Engineer: A phenylalanine on one of the target's helices sits among several of the binder's hydrophobic side chains. The protein is a HAD-IA family hydrolase from Streptomyces, and the design is a 72-residue minibinder.

The target sequence is: MRYDLVIFDNDGVLVDSEPISNALLASYLTELGHPTTYAESLRDYMGAAMHRVHDLVAERGGKPLPEDFDAEFNRRVFAAFQQELEPVPGIVDVLEKLTAEGVPYCVASSGGHDRIRVGHLKTGLDEWFEDEWIFSSEDVEKGKPAPDLFLYAADQMGVAPQNCVVIEDSPLGMQAAQAAGMDVFAFTSMIPQDRLEGATAHFSDMGQLLQLLS

The starting binder is: MPRRRRRSRSKKARMERRVSLMLRAMSKIYSPDEAIEIVDEWLKNGNEGFTREELLIIRDELIKKKKKEKKK

Here is the predicted structure of the unmutated complex.
Amino acid sequence: MRYDLVIFDNDGVLVDSEPISNALLASYLTELGHPTTYAESLRDYMGAAMHRVHDLVAERGGKPLPEDFDAEFNRRVFAAFQQELEPVPGIVDVLEKLTAEGVPYCVASSGGHDRIRVGHLKTGLDEWFEDEWIFSSEDVEKGKPAPDLFLYAADQMGVAPQNCVVIEDSPLGMQAAQAAGMDVFAFTSMIPQDRLEGATAHFSDMGQLLQLLS
Amino acid sequence: MPRRRRRSRSKKARMERRVSLMLRAMSKIYSPDEAIEIVDEWLKNGNEGFTREELLIIRDELIKKKKKEKKK
């Protein structure tokens, strides 16, 4: 194993949440008078923390989001997760390999801590991650595409950035990993490879990721 | 040095940890009354992520929390 730490994104990498979250975000923004398609949500918000949603809505003008926007969105996401959320196919095989080989791994996500763990509980992934291995945009001043979250995760895990690999599925997450001086393997399940060209390697299923981590 | 391997936990300790994580998440999203209603629906219809034993414990803890909040 070439790397001393594997840093997983959560949404779209561990849990198959992006179809659910982006459909909900698009529908809720539209309900509030900010017409947004699913495709536009993927383009603008995938991999981002909630403050980016507020920033882009404000930048585009019009009616500000209500004060309870984050709370109401979180309620909708929580409910949908309990009905629909699944692990990303093949991810448990990757975690089993890393665990068997004694390779450290952790989570670095734009989602809040409680959202991350709710998804882990629903999908059974909570058994794979100690609480001390969960890092969130809540823990840093600047989220993706800034490097701060990935640098924080590496620091907390005691590994230098050049010895880390990030597993990501978004342009913002890829940019954050590159800015952190880390290799990044890009999962091309939802975002086409031509938007992720700068990654160290690309993969389209977790079997290919197993090969890259060998 | 940060911990690099998962803790070995008994079945009981795993259940208690999972219950604690869910209670923390629900308390940030819902009032005690709302959370109890949701858990009652899960007890009736199921929730694939949790055993019935886990749901009963979560419900019990939410009822205790509701009583504690009313005393404030």
């Amino acid at each position: 194993m070439r790397y001393d730490l594997v840093i997983f994104d959560n949404d779209g990498v561990l849990v198959d949440s992006e179809p659910i979250s982006n459909a909900l975000l698009a529908s809720y923004l539209t309900e509030l008078g900010h017409p947004t398609t699913y495709a536009e949500s993927l383009r603008d918000y995938m991999g981002a923390a909630m403050h980016r949603v507020h920033d882009l809505v404000a930048e585009r003008g019009g009616k500000p989001l209500p004060e309870d926007f984050d709370a109401e969105f979180n309620r909708r996401v929580f409910a949908a997760f309990q009905q629909e959320l699944e692990p990303v196919p093949g991810i448990v095989d990757v975690l089993e390999k890393l665990t068997a080989e004694g390779v450290p791994y952790c989570v670095a996500s734009s989602g809040g801590h409680d959202r991350i763990r709710v998804g882990h509980l629903k999908t059974g992934l909570d058994e794979w991650f100690e609480d001390e291995w969960i890092f969130s945009s809540e823990d840093v001043e600047k989220g993706k595409p800034a490097p701060d979250l990935f640098l924080y995760a590496a620091d907390q895990m005691g590994v230098a950035p050049q010895n880390c690999v990030v597993i990501e599925d978004s342009p913002l997450g890829m940019q954050a990993a590159q800015a952190a001086g880390m290799d990044v393997f890009a999962f091309t399940s939802m975002i086409p490879q031509d938007r992720l060209e700068g990654a160290t390697a690309h993969f389209s299923d977790m079997g290919q990721l197993l090969q890259l981590l060998s | 040095m940060p911990r690099r391997r998962r803790r070995s936990r008994s079945k009981k300790a795993r259940m208690e940890r999972r219950v604690s994580l869910m209670l923390r998440a629900m308390s940030k999203i819902y009032s005690p009354d709302e959370a109890i209603e949701i858990v009652d629906e899960w007890l009736k219809n199921g929730n694939e992520g949790f055993t019935r034993e886990e749901l009963l414990i979560i419900r019990d803890e939410l009822i205790k929390k509701k009583k504690k909040e009313k005393k404030k």

How do the two meet?

Analyst: All structures and binding outcomes here are computed, and none comes from an assay. That phenylalanine is target F78. The binder's first helix lies across it and target L121, while its arginine-rich N-terminal loop follows an acidic stretch of the target, from D126 to E132. Residues numbered above 72 always belong to the target.

Engineer: What does K28H do, in the binder's first helix?

Analyst: It is predicted to be beneficial. The lysine forms a salt bridge with target D114, whereas histidine stays against that aspartate and hydrogen-bonds to it. A compact, less flexible side chain may suit this spot better. This variant becomes the current lead.

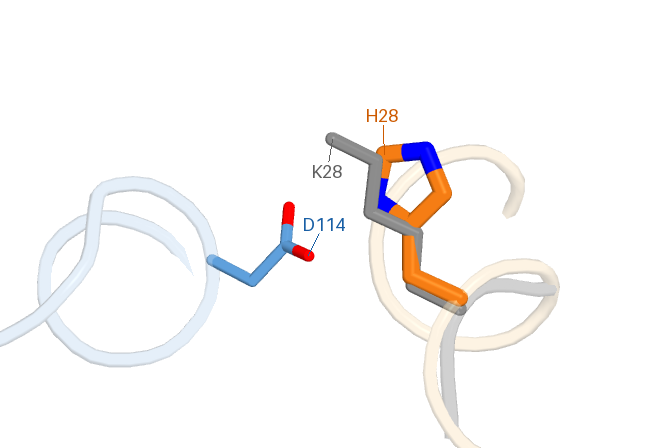
K28H beside target D114, with the old side chain gray, the new one orange and target residues blue. The close-ups each come from a single predicted structure, whose polar contacts are dashed; some don't hold up in repeat predictions, and the text doesn't count them.

Engineer: And R3E with R4S, in the N-terminal loop?

Analyst: The pair is predicted to be neutral, so the lead stays. R3 has no lasting contact, and R4 only grazes target W133 and M157. E3 gains a backbone hydrogen bond to W133 and S4 rests against target P104, without any net advantage.

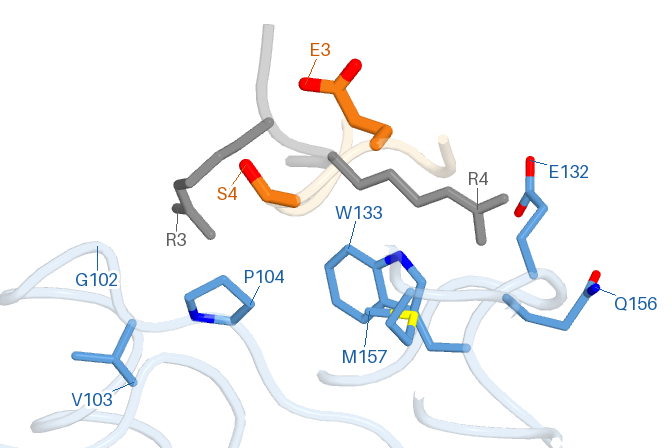
R3E and R4S with target P104, E132, W133 and M157.

Engineer: How about R17F with R18K, in the first helix?

Analyst: That variant is predicted to be deleterious and is dropped. R17 hydrogen-bonds to the backbone of target D126 and F129 and pairs with D131, which phenylalanine cannot do. K18 still meets target L121 but lacks R18's salt bridge to D126. The pose shifts, forming other salt bridges while binder R6 and R7 lose hydrogen bonds. Either substitution could be responsible.

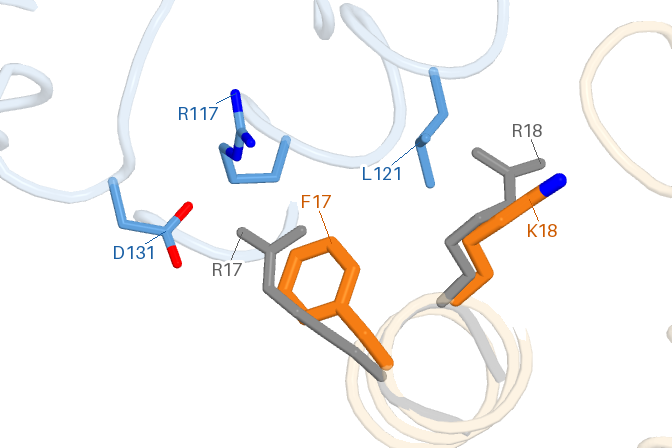
R17F and R18K near target R117, L121 and D131, with the old binder laid onto the new pose.

Engineer: What comes of R3N with S8Y, both in the N-terminal loop?

Analyst: Together they are predicted to be beneficial, and both join the current lead. Unlike the arginine, N3 hydrogen-bonds to target E132 and, through its backbone, to W133. Binder R4 also gains a hydrogen bond to the backbone of target M157. Position 8 stays off the target as either residue. A better-seated loop is plausible, though neither substitution is isolated.

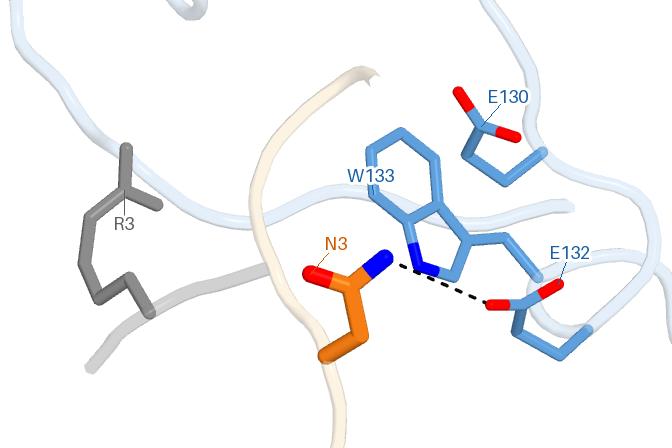
R3N near target E130, E132 and W133, with the old binder laid onto the new pose.

Engineer: What about R7H in that loop, with M22V in the first helix?

Analyst: This is predicted to be strongly deleterious, and the lead is unchanged. In the lead, R7 forms salt bridges with target E130 and E132, and M22 nestles against F78, V118 and L121. The variant has no reliable modelled placement, so its contacts are unknown. Lost charge and reduced hydrophobic reach are both possible causes.

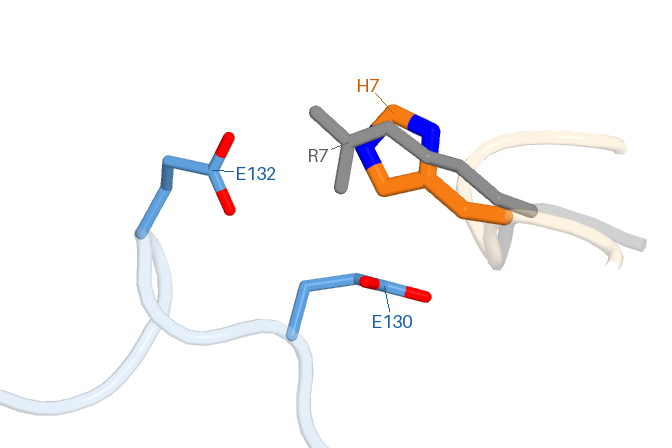
R7H with target E130 and E132.

Engineer: And R5S alone, in the same loop?

Analyst: Its effect is predicted to be neutral, and it is not kept. Arginine and serine both merely brush target E130 and W133, so this charge appears to contribute little.

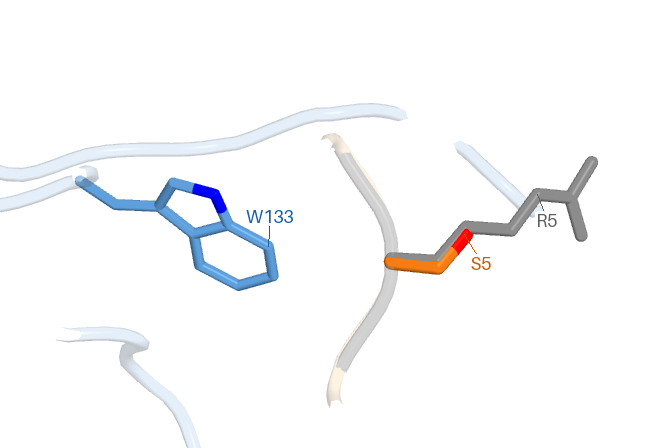
R5S beside target W133.

Engineer: How does R7V fare with A25G, in the first helix?

Analyst: The combination is predicted to be strongly deleterious and is discarded. V7 keeps the backbone hydrogen bond and close contact with target E130 but cannot form the salt bridges. Glycine removes the methyl group that rests on target D114 and may also weaken the helix. Binder R18 loosens against target D126 too. The two effects cannot be separated.

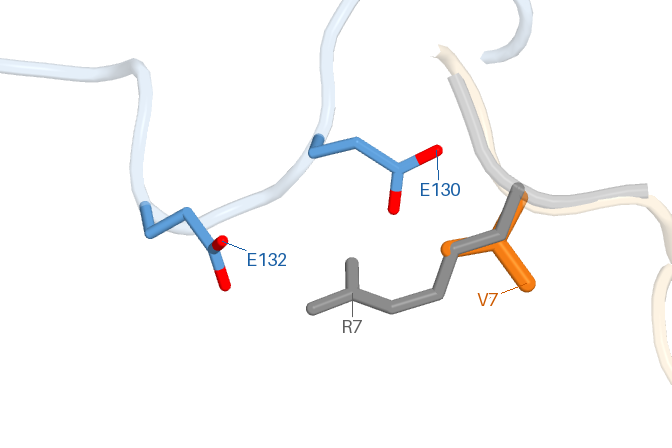
R7V with target E130 and E132.

Engineer: What happens with I29E, at the end of the first helix?

Analyst: On its own it is predicted to be strongly deleterious, so isoleucine stays. I29 lies against target R75 and F78, and its backbone hydrogen-bonds to R75. Glutamate loses all of this and only skims target N74, while binder N47 loses its hydrogen bond to K122. Despite the nearby arginine, this spot seems to need a hydrophobic side chain.

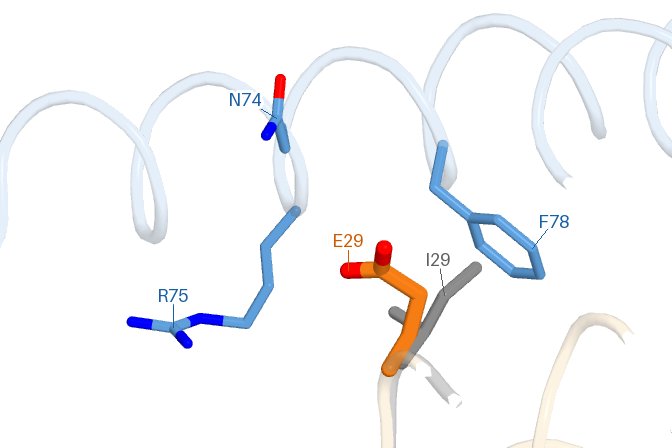
I29E with target N74, R75 and F78.

Engineer: And M15I in the first helix, with E48D in a later loop?

Analyst: These are predicted to be beneficial, and both enter the current lead. E48 hardly reaches target K122, whereas D48 forms a salt bridge with it, perhaps because the shorter side chain positions the carboxylate better. Neither residue at position 15 engages the target, but M15I could still contribute through the binder's own fold.

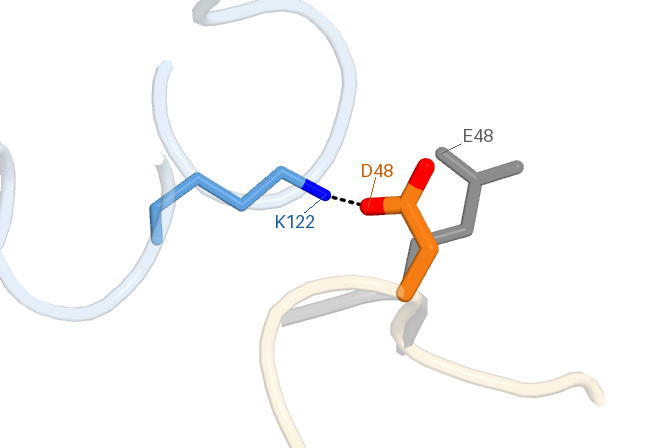
E48D beside target K122.

Engineer: What of R17N with R24S, both in the first helix?

Analyst: The pairing is predicted to be strongly deleterious and is left out. N17 loses the arginine's salt bridge to target D131 and its hydrogen bonds to the D126 and F129 backbone. S24 gives up only a marginal contact with target D114. Binder R4 also releases the backbone of M157 and G158. Position 17 looks the likelier cause, though that is an inference.

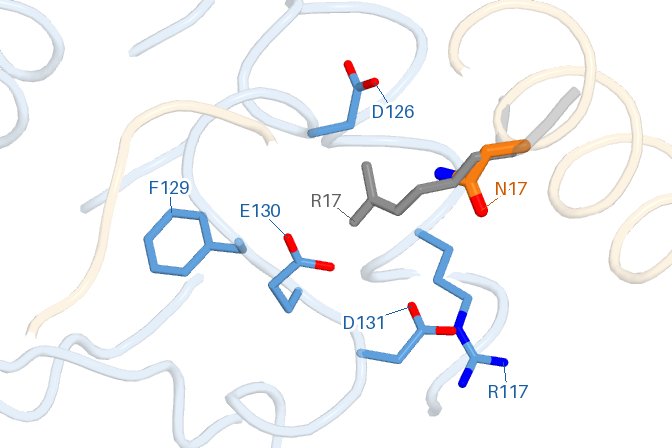
R17N with target R117, D126, F129, E130 and D131.

Engineer: How about V19A in the first helix, with N47H in the later loop?

Analyst: That is predicted to be neutral, and the lead stands. Position 19 is clear of the target either way. H47 preserves the asparagine's hydrogen bond to target Q82 and leans on Q82 and K122, but the extra contact brings no evident gain.

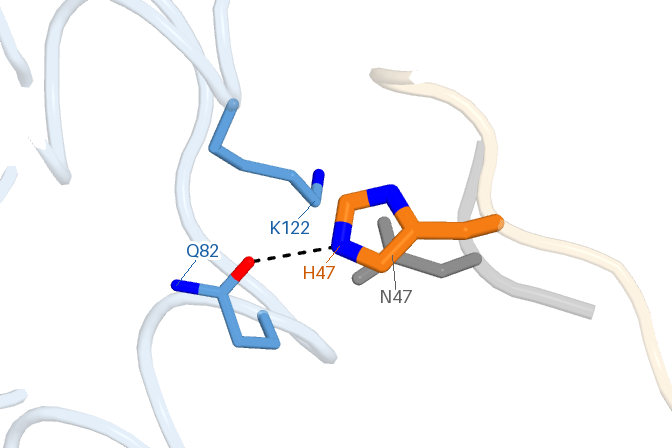
N47H with target Q82 and K122.

Engineer: And R7L with F50Y, also in that later loop?

Analyst: This variant is predicted to be deleterious and is not adopted. Y50 meets target L121 just as phenylalanine does. L7 keeps its backbone hydrogen bond to target E130 but loses the salt bridges to E130 and E132, and binder R4 and R6 each give up some contact. Histidine, valine and leucine at position 7 all accompany setbacks, suggesting the charge matters, although each comes with another substitution.

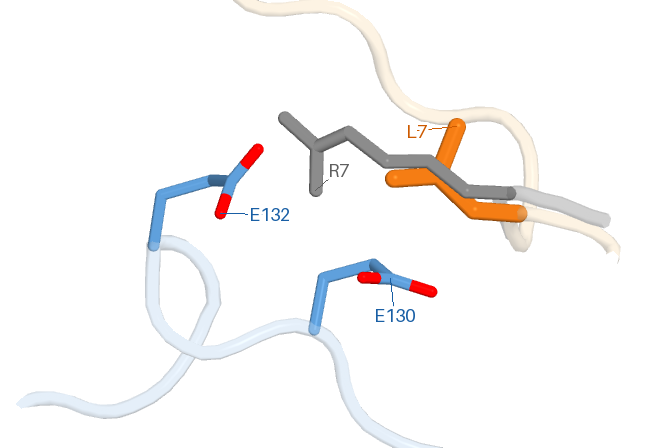
R7L with target E130 and E132.

Engineer: What about L21F in the first helix, with E34D in the second?

Analyst: Jointly they are predicted to be deleterious, so neither is kept. L21 sits against target L121, while the bulkier phenylalanine lies against R117 and D131 instead. D34 loses the glutamate's salt bridge to target R75, presumably for lack of reach, and binder I29 loses its hydrogen bond to R75. Either change could account for the result.

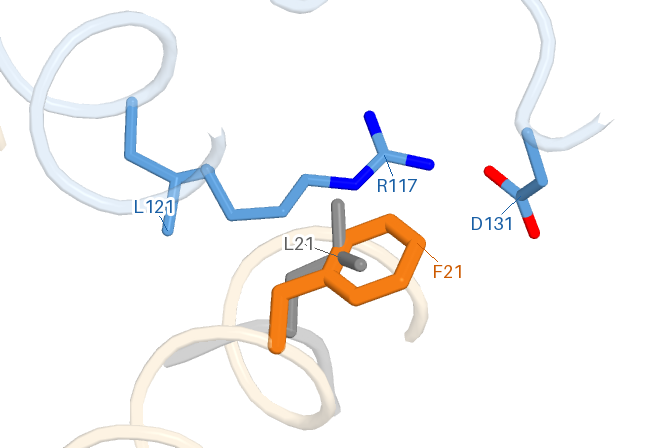
L21F with target R117, L121 and D131.

Engineer: What does R6S do in the N-terminal loop?

Analyst: It is predicted to be deleterious, and arginine stays. R6 lies along target W128 and W133 and hydrogen-bonds to the E127 backbone. Serine offers only a backbone hydrogen bond to E130. Binder P2, N3 and R4 lose their contacts with M157, the W133 backbone and P104, and new ones, such as N3 against target Y105, apparently do not compensate.

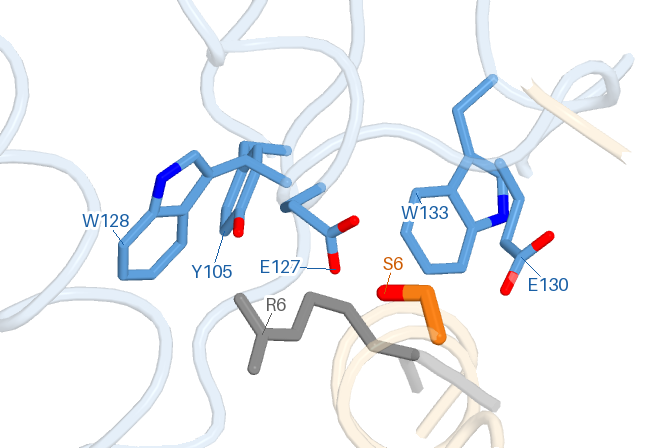
R6S with target Y105, E127, W128, E130 and W133.

Engineer: And R5S, now that the lead carries M15I and E48D?

Analyst: Again it is predicted to be neutral and is not taken up. Both side chains remain at the fringe of target E130 and W133, so there is little to lose.

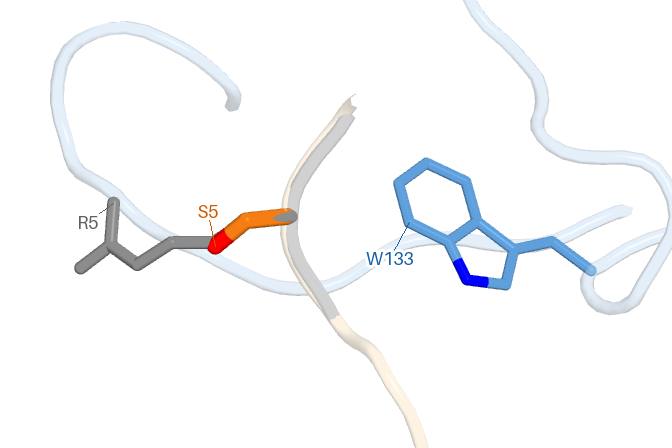
R5S next to target W133.

Engineer: How does R24L fare in the first helix?

Analyst: The substitution is predicted to be neutral, leaving the lead as it is. R24 only grazes target D114, while leucine settles against R117. Binder L21 also meets R117, and binder R17 is no longer close to that like charge. Arginine therefore seems dispensable at 24, which supports suspecting R17N in the earlier pair.

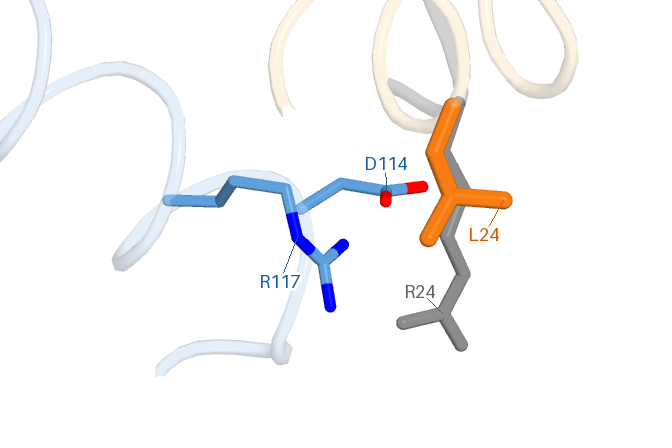
R24L with target D114 and R117.

Engineer: What about R4D with M22I?

Analyst: They are predicted to be neutral and are not carried forward. D4 still rests on target P104 but lacks the arginine's hydrogen bonds to the M157 and G158 backbone, and binder P2 slips off M157. I22 keeps target F78 and L121 while losing V118. These contacts seem expendable, and a branched side chain can be tolerated at 22.

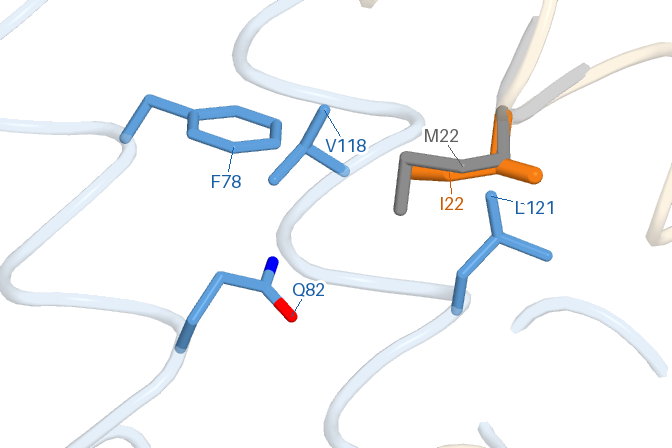
M22I with target F78, Q82, V118 and L121.

Engineer: And R6Q?

Analyst: That substitution is predicted to be deleterious and is dropped. Glutamine only brushes target Y105, W128, E130 and W133, and the hydrogen bond to E127 disappears. As with serine, contacts from binder P2, N3 and R4 are lost. Arginine's length and flat, charged end probably hold the loop against the tryptophans.

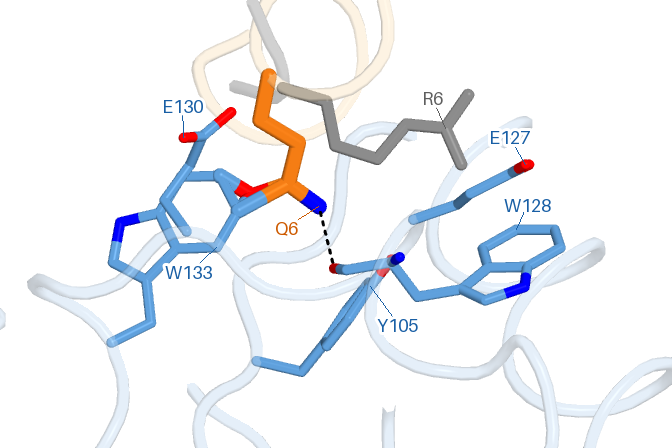
R6Q with target Y105, E127, W128, E130 and W133.

Engineer: Which design is best overall?

Analyst: The current lead, carrying R3N, S8Y, M15I, K28H and E48D. It is predicted to bind far better than the starting design, with a confidently modelled interface.

Its sequence is: MPNRRRRYRSKKARIERRVSLMLRAMSHIYSPDEAIEIVDEWLKNGNDGFTREELLIIRDELIKKKKKEKKK

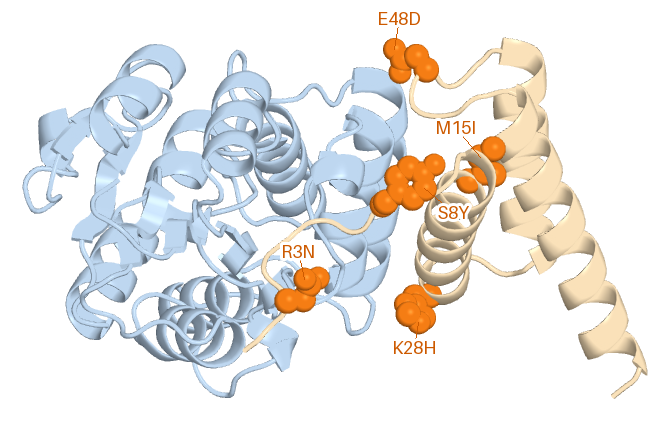
The whole final complex, with the target pale blue, the binder pale orange and side chains that differ from the start as orange spheres.

Engineer: So what does this target want from a binder?

Analyst: The predictions favor hydrophobic side chains over target F78 and L121, supplied by binder L21, M22, M26, I29, Y30, W42 and F50. They also favor arginines along the acidic stretch: R6 against W128 and W133, R7 at E130 and E132, R17 at D131 and R18 at D126. Around these, the favored polar partners are H28 for target D114, E34 for R75 and D48 for K122.

Single substitutions give the clearest evidence, supporting histidine at 28 and arguing against glutamate at 29 or shorter, uncharged residues at 6. Paired substitutions suggest, less firmly, avoiding loss of arginine at 7 or 17, lysine at 18, an aromatic at 21, glycine at 25 and a shorter acid at 34. Positions 4, 5, 19, 24 and 47 appear more tolerant, so arginine seems to matter mainly where it has a specific partner to reach.